Minibinder variants against a plasmid stabilization protein

The binder covers a mostly helical surface of its target, a plasmid stabilization protein, along with a short stretch of neighboring strand. The surface mixes hydrophobic and charged side chains. None of these binders has been made or tested, and all structures and binding effects are predictions.

Target sequence: MKRRHVVLSPEALADLRWIYDTIASAAGNATAMRYIERIEAHCRGLDHASERGTRRDDLRPGLRVIGFERRVTVTFTVESDQVVIFRVFYGGANWEDEL

Starting minibinder, 86 residues: MEFKRMSLKEILEYLKSLGIEIEESVLTDAAFPNFFRILRIKAGDKTYKLLIIPSPTDPNIVTVLVFEELPGGDYERLEIVDVELQ

At the start, a binder loop carrying Asn34, Phe35 and Phe36 lies against the target strand around Leu8, while the binder's strands cover the helices around target Tyr20, Met33 and Glu37. Each mutant is made from the running best, initially this design, and compared with it.

With F36Y installed, the design is predicted to be a far inferior binder. The original loop phenylalanine sits among target Leu8, Leu16, Ile36 and Glu40. The mutant cannot be placed reliably on the target, which suggests that this largely hydrophobic pocket has no room or partner for an added hydroxyl.

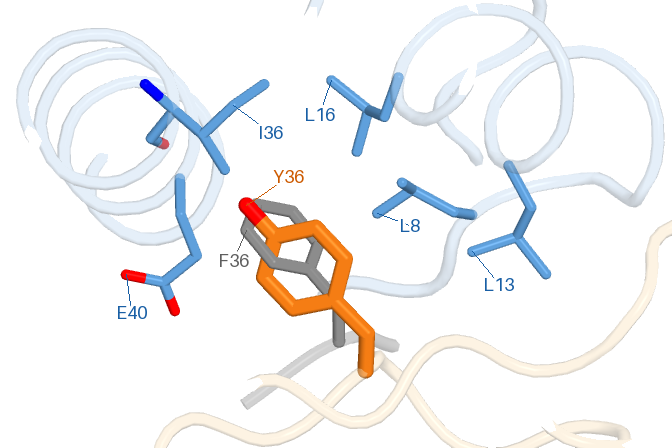
F36Y, with the old side chain in gray, the new one in orange, and target Leu8, Leu16, Ile36 and Glu40 in blue. These views use one predicted model apiece and draw its polar contacts as dashes; only those that persist from model to model count as bonds in the text.

For the R77L mutant, the computed affinity improves. On binder strand 5, arginine only grazes target Tyr20 and Asn29, whereas leucine settles against Asn29. Binder Phe3 also gains contact with target Arg17, and binder Leu51 with target Tyr20, so a compact, neutral side chain may let the sheet sit more snugly. R77L is carried forward.

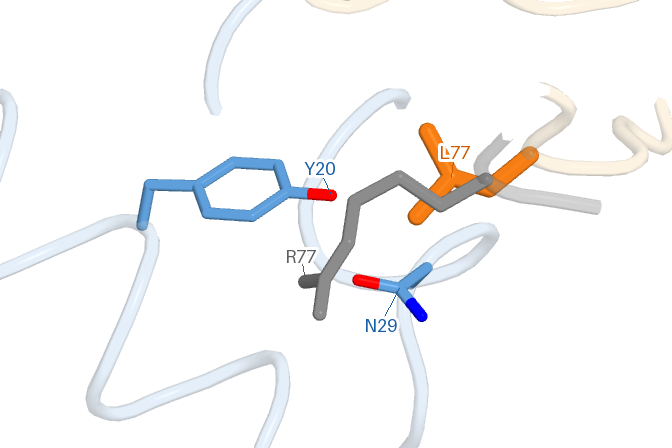
R77L beside target Tyr20 and Asn29.

Set against the running best, F35Y/I38N/D74Y is predicted to bind far more weakly. Before mutation, binder Phe35 covers target Val6, Val7, Leu8 and Arg44, binder Ile38 meets target Met33, Glu37 and Glu40, and binder Asp74 forms a salt bridge with target Arg34. No dependable complex emerges afterward, and the loss cannot be assigned to any one mutation.

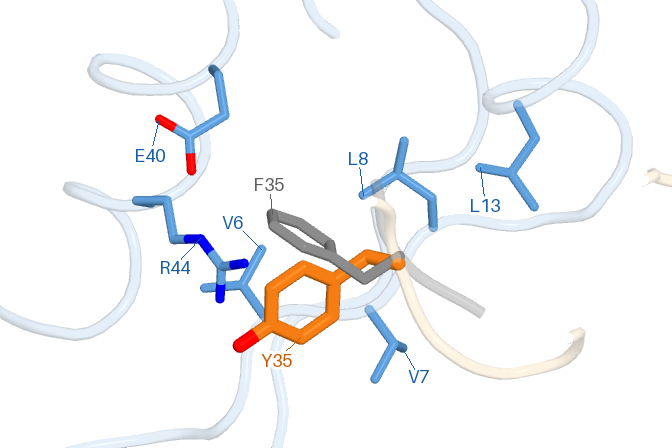
F35Y, overlaid on the earlier design's pose, near target Val6, Val7, Leu8 and Arg44.

Consider F3R/F35V/F67H, which worsens modelled binding. Binder Phe3 rests on target Arg17, and arginine in its place brings like charges together. Val35 keeps none of the loop phenylalanine's contacts. On strand 4, His67 still meets target Tyr20 and Met33 and adds a hydrogen bond to Tyr20, but loses Asn29. The hydrogen bond from binder Thr63 to target Arg17 also disappears. Any of these changes could contribute.

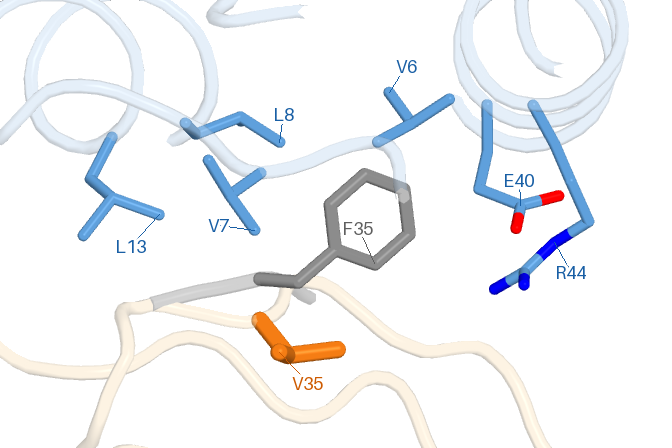
F35V with target Val6, Val7, Leu8 and Arg44.

It seems that F67Y, placed in the running best, is highly unfavorable to predicted binding. Phenylalanine lies against target Tyr20, Asn29 and Met33, while tyrosine hydrogen bonds to Tyr20 and keeps only the Met33 packing. Among other losses, binder Asn34 gives up its backbone hydrogen bond to target Leu8. Accommodating the hydroxyl may shift the binder at a cost that the new bond cannot repay.

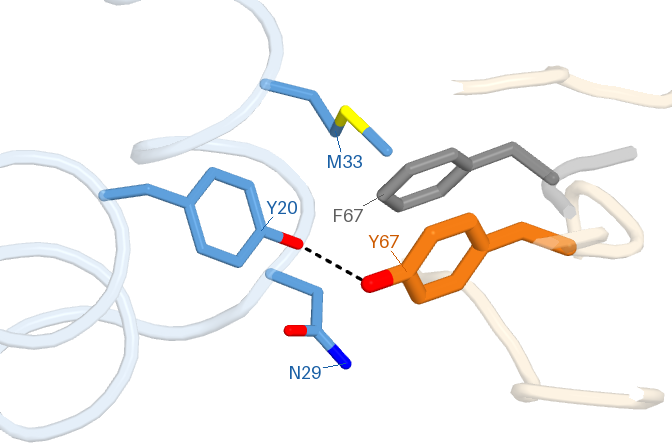
F67Y among target Tyr20, Asn29 and Met33.

With Y75I in place, the design is expected to be a much poorer binder. From strand 5, tyrosine spans target Ala30, Met33, Arg34 and Glu37 and hydrogen bonds to Glu37. Isoleucine reaches only Ala30 and Met33. Hydrophobicity alone appears insufficient at a site that uses both the ring's reach and its polar tip.

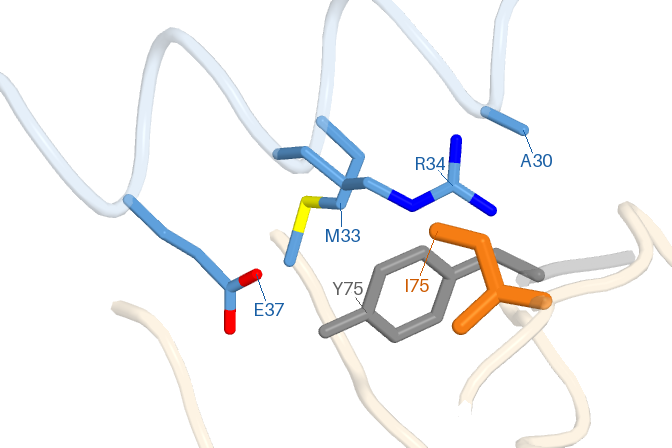
Y75I facing target Ala30, Met33, Arg34 and Glu37.

For the L51T mutant, the predicted affinity declines steeply. Leu51, on binder strand 3, touches target Tyr20, Met33 and Ile36 in the middle of the interface. Threonine is shorter and more polar, probably leaving this patch underfilled, and the mutant's placement becomes uncertain.

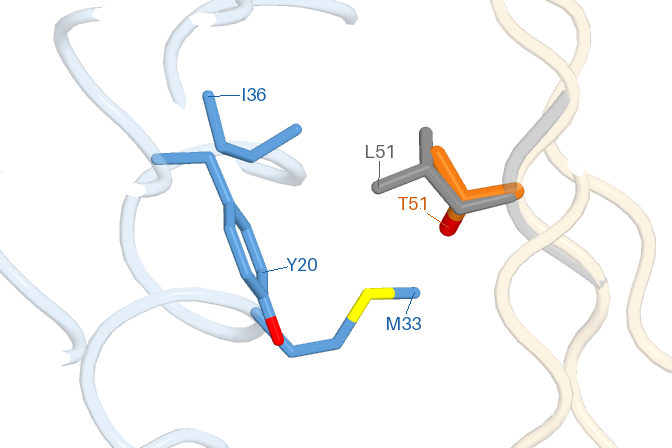
L51T, overlaid on the earlier design's pose, with target Tyr20, Met33 and Ile36.

Compared with the running best, F35S is modelled to bind much more weakly. The loop phenylalanine lies across target Val6, Val7, Leu8 and Arg44, whereas serine makes no lasting contact. In this background the ring appears to provide packing that a small polar residue cannot replace.

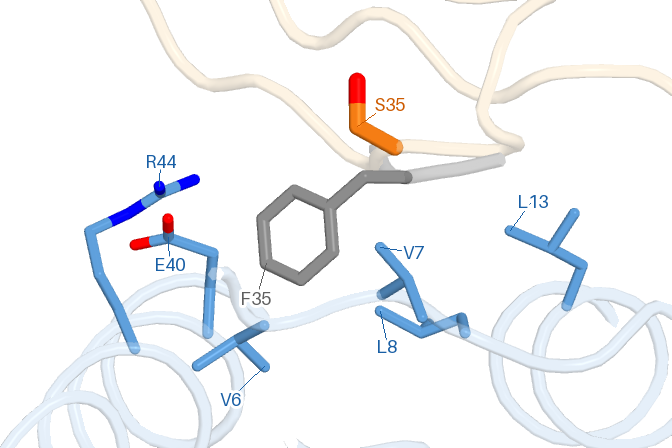
F35S near target Val6, Val7, Leu8 and Arg44.

Take N34E, which weakens computed binding. Binder Asn34 pairs its backbone with that of target Leu8, and glutamate has no stable hold on the target. Since the lost bond belongs to the main chain, the side chain may matter by helping to shape the loop.

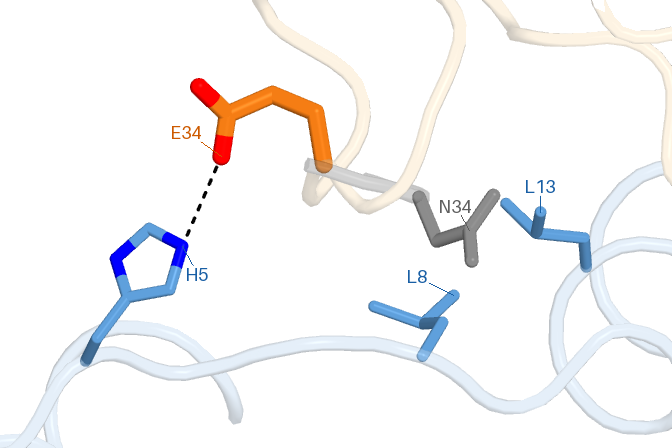
N34E with target His5, Leu8 and Leu13.

L51S, introduced into the running best, appears very unfavorable to modelled binding. The leucine that meets target Tyr20, Met33 and Ile36 gives way to a small hydroxyl side chain, and no convincing bound arrangement remains. Together with L51T, this points to a need for hydrophobic bulk here.

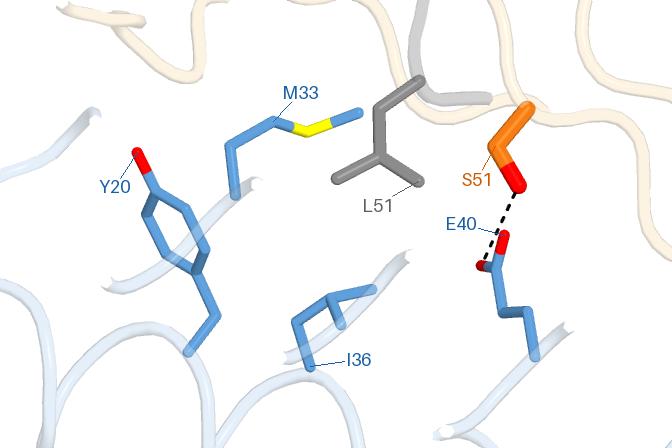
L51S beside target Tyr20, Met33 and Ile36.

With L65Y installed, the design is predicted to be a far superior binder. Both residues lean on target Tyr20 from strand 4, and an aromatic ring may cover it more fully. The contacts do not explain the size of the gain, particularly as binder Phe3 parts from target Arg17 and binder Phe35 from target Arg44. L65Y joins R77L in the running best.

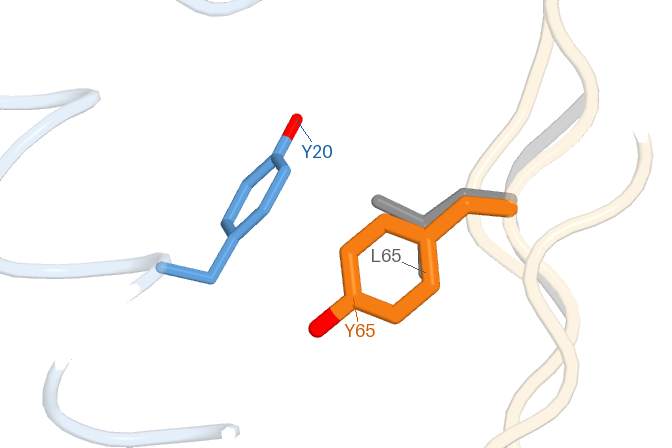
L65Y next to target Tyr20.

For I38N/D74S/L77K, the expected affinity falls sharply. On strand 2, Asn38 trades isoleucine's packing against target Met33, Ile36, Glu37 and Glu40 for a hydrogen bond to Glu37. Binder Ser74 loses the salt bridge to target Arg34, and binder Lys77 merely brushes target Asn29. Binder Tyr75 also loses its hydrogen bond to Glu37, so the cost may be spread over several sites.

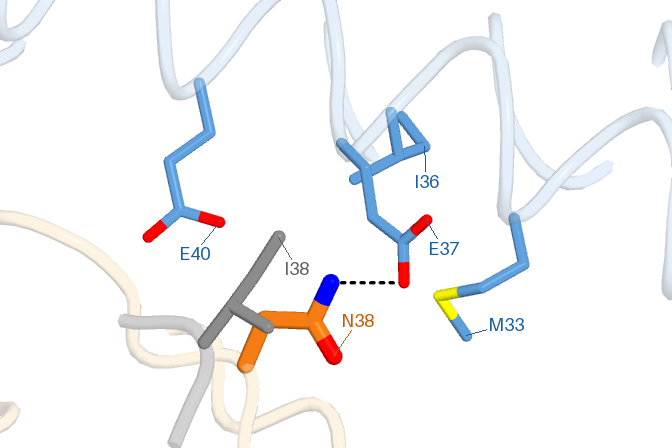
I38N with target Met33, Ile36, Glu37 and Glu40.

F3K and the running best are predicted to bind about equally well. By now the loop residue Phe3 has no persistent target contact to lose. Lysine brings a positive charge near target Arg17, but gains elsewhere, including a hydrogen bond from the backbone of binder Pro54 to Arg17, may offset that. The mutation is not kept.

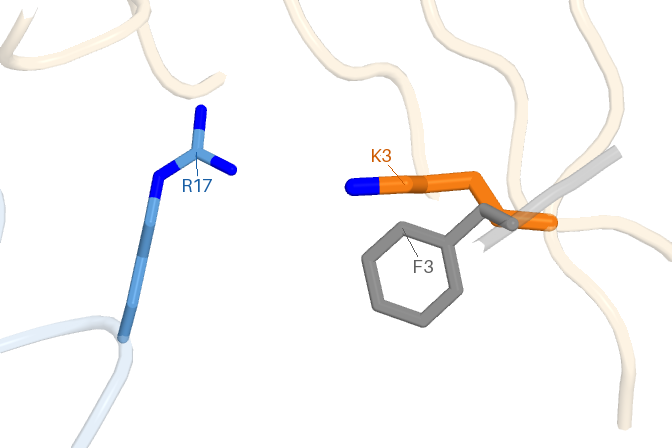
F3K near target Arg17.

Consider A30P/P33R/F35T, which improves predicted binding. All three mutations lie in a binder loop. Position 30 has no regular target contact before or after, and Arg33 skims target Leu13 where proline had no firm contact. Phe35 by this stage only grazes Leu13, and threonine lightly touches target Val6, Leu8 and Leu13, so losing the ring may cost less than it does in F35S. These faint contacts do not explain the gain, though altered loop shape might. The three are carried forward together.

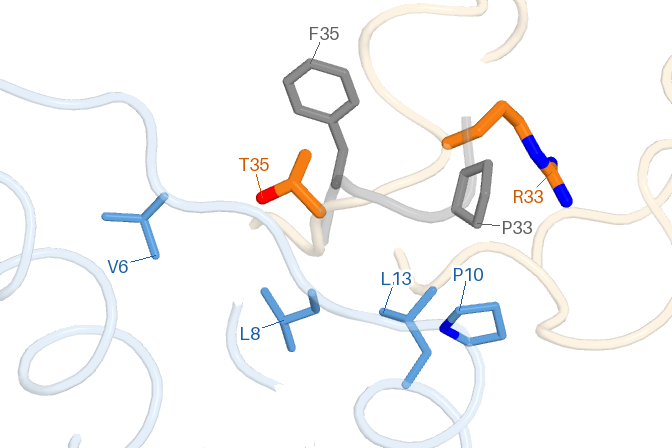
F35T and P33R with target Val6, Leu8, Pro10 and Leu13.

It seems that N34T/G73D/Y75K is strongly unfavorable to computed binding. Each mutation replaces a hydrogen-bonding binder residue: Asn34 bonds to target Leu8, the Gly73 backbone to target Arg34, and Tyr75 to target Glu37. The tyrosine's broad ring goes as well. The mutant has no trustworthy docked position, and the individual effects cannot be separated.

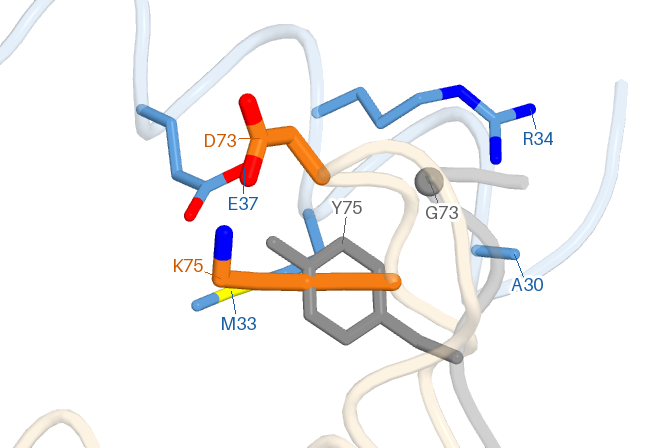
Y75K and G73D, overlaid on the earlier design's pose, with target Ala30, Met33, Arg34 and Glu37.

With I38Y in place, the design is modelled as a far inferior binder. Isoleucine fits against target Met33, Glu37 and Glu40, while tyrosine keeps the glutamates and loses Met33. The ring is probably the wrong shape for this space, and added packing between binder Lys49 and target Glu37 does not compensate.

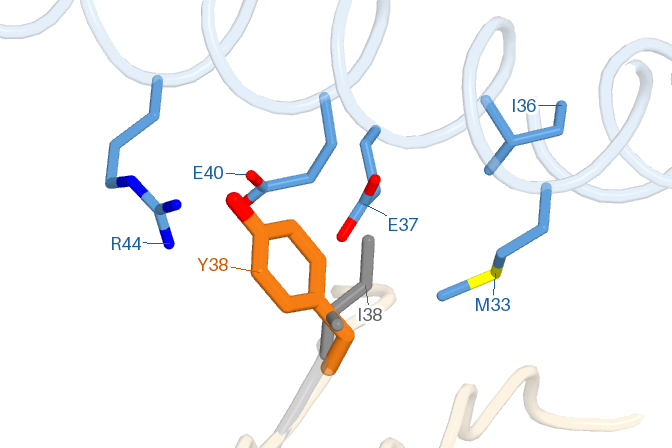
I38Y among target Met33, Ile36, Glu37 and Glu40.

For N34H/I38L/K49N, the computed affinity declines greatly. Binder His34 preserves asparagine's contacts with target Val7 and Leu8. Binder Leu38 no longer reaches target Glu40, and Asn49 on strand 3 stays against target Met33 but lacks lysine's salt bridge to Glu37. Binder Gly73 and Asp74 also release target Arg34. The lost polar links are a plausible cause, although no mutation is isolated here.

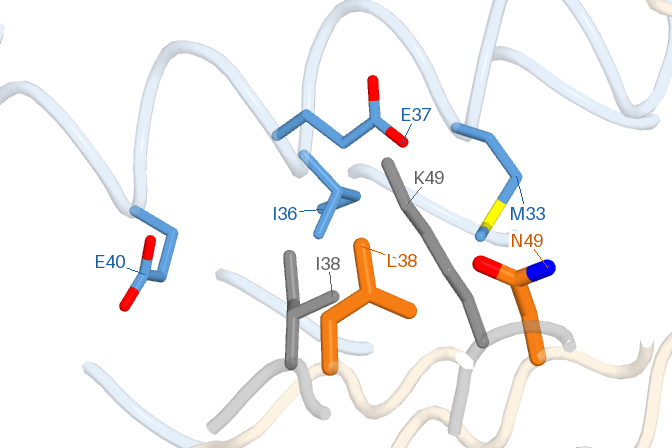
I38L and K49N facing target Met33, Ile36, Glu37 and Glu40.

The best design overall carries A30P/P33R/F35T/L65Y/R77L. It has a confidently modelled interface and is predicted to bind far better than the start.

Final sequence: MEFKRMSLKEILEYLKSLGIEIEESVLTDPAFRNTFRILRIKAGDKTYKLLIIPSPTDPNIVTVYVFEELPGGDYELLEIVDVELQ

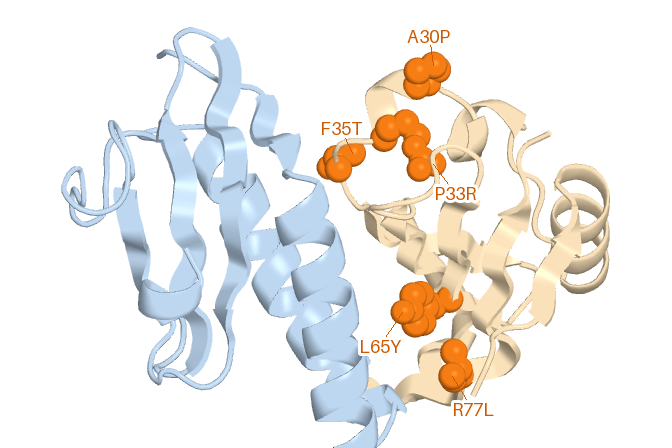
The final complex, with the target in pale blue, the binder in pale orange and the side chains that differ from the start as orange spheres.

The predictions favor a closely fitted hydrophobic center, with binder Phe36 against target Leu8 and Leu16, and binder Ile38, Leu51 and Phe67 around target Met33. They prefer leucine to arginine at binder position 77, beside target Asn29. Tyrosine is favored at 65, where it meets target Tyr20 and, in the final model, hydrogen bonds to Arg17, and at 75, where it reaches target Glu37.

Around that center, the favored design keeps the backbone bonds from binder Asn34 to target Leu8 and binder Gly73 to target Arg34, plus salt bridges from binder Lys49 and Asp74 to target Glu37 and Arg34, respectively. Positions 49, 73 and 74 are changed only in combinations, so their individual importance is less certain, and the best residue at 35 appears to depend on its surroundings. On the binder, the predictions argue against tyrosine at 36, 38 or 67, small polar residues at 51, glutamate at 34, and giving up the tyrosine at 75.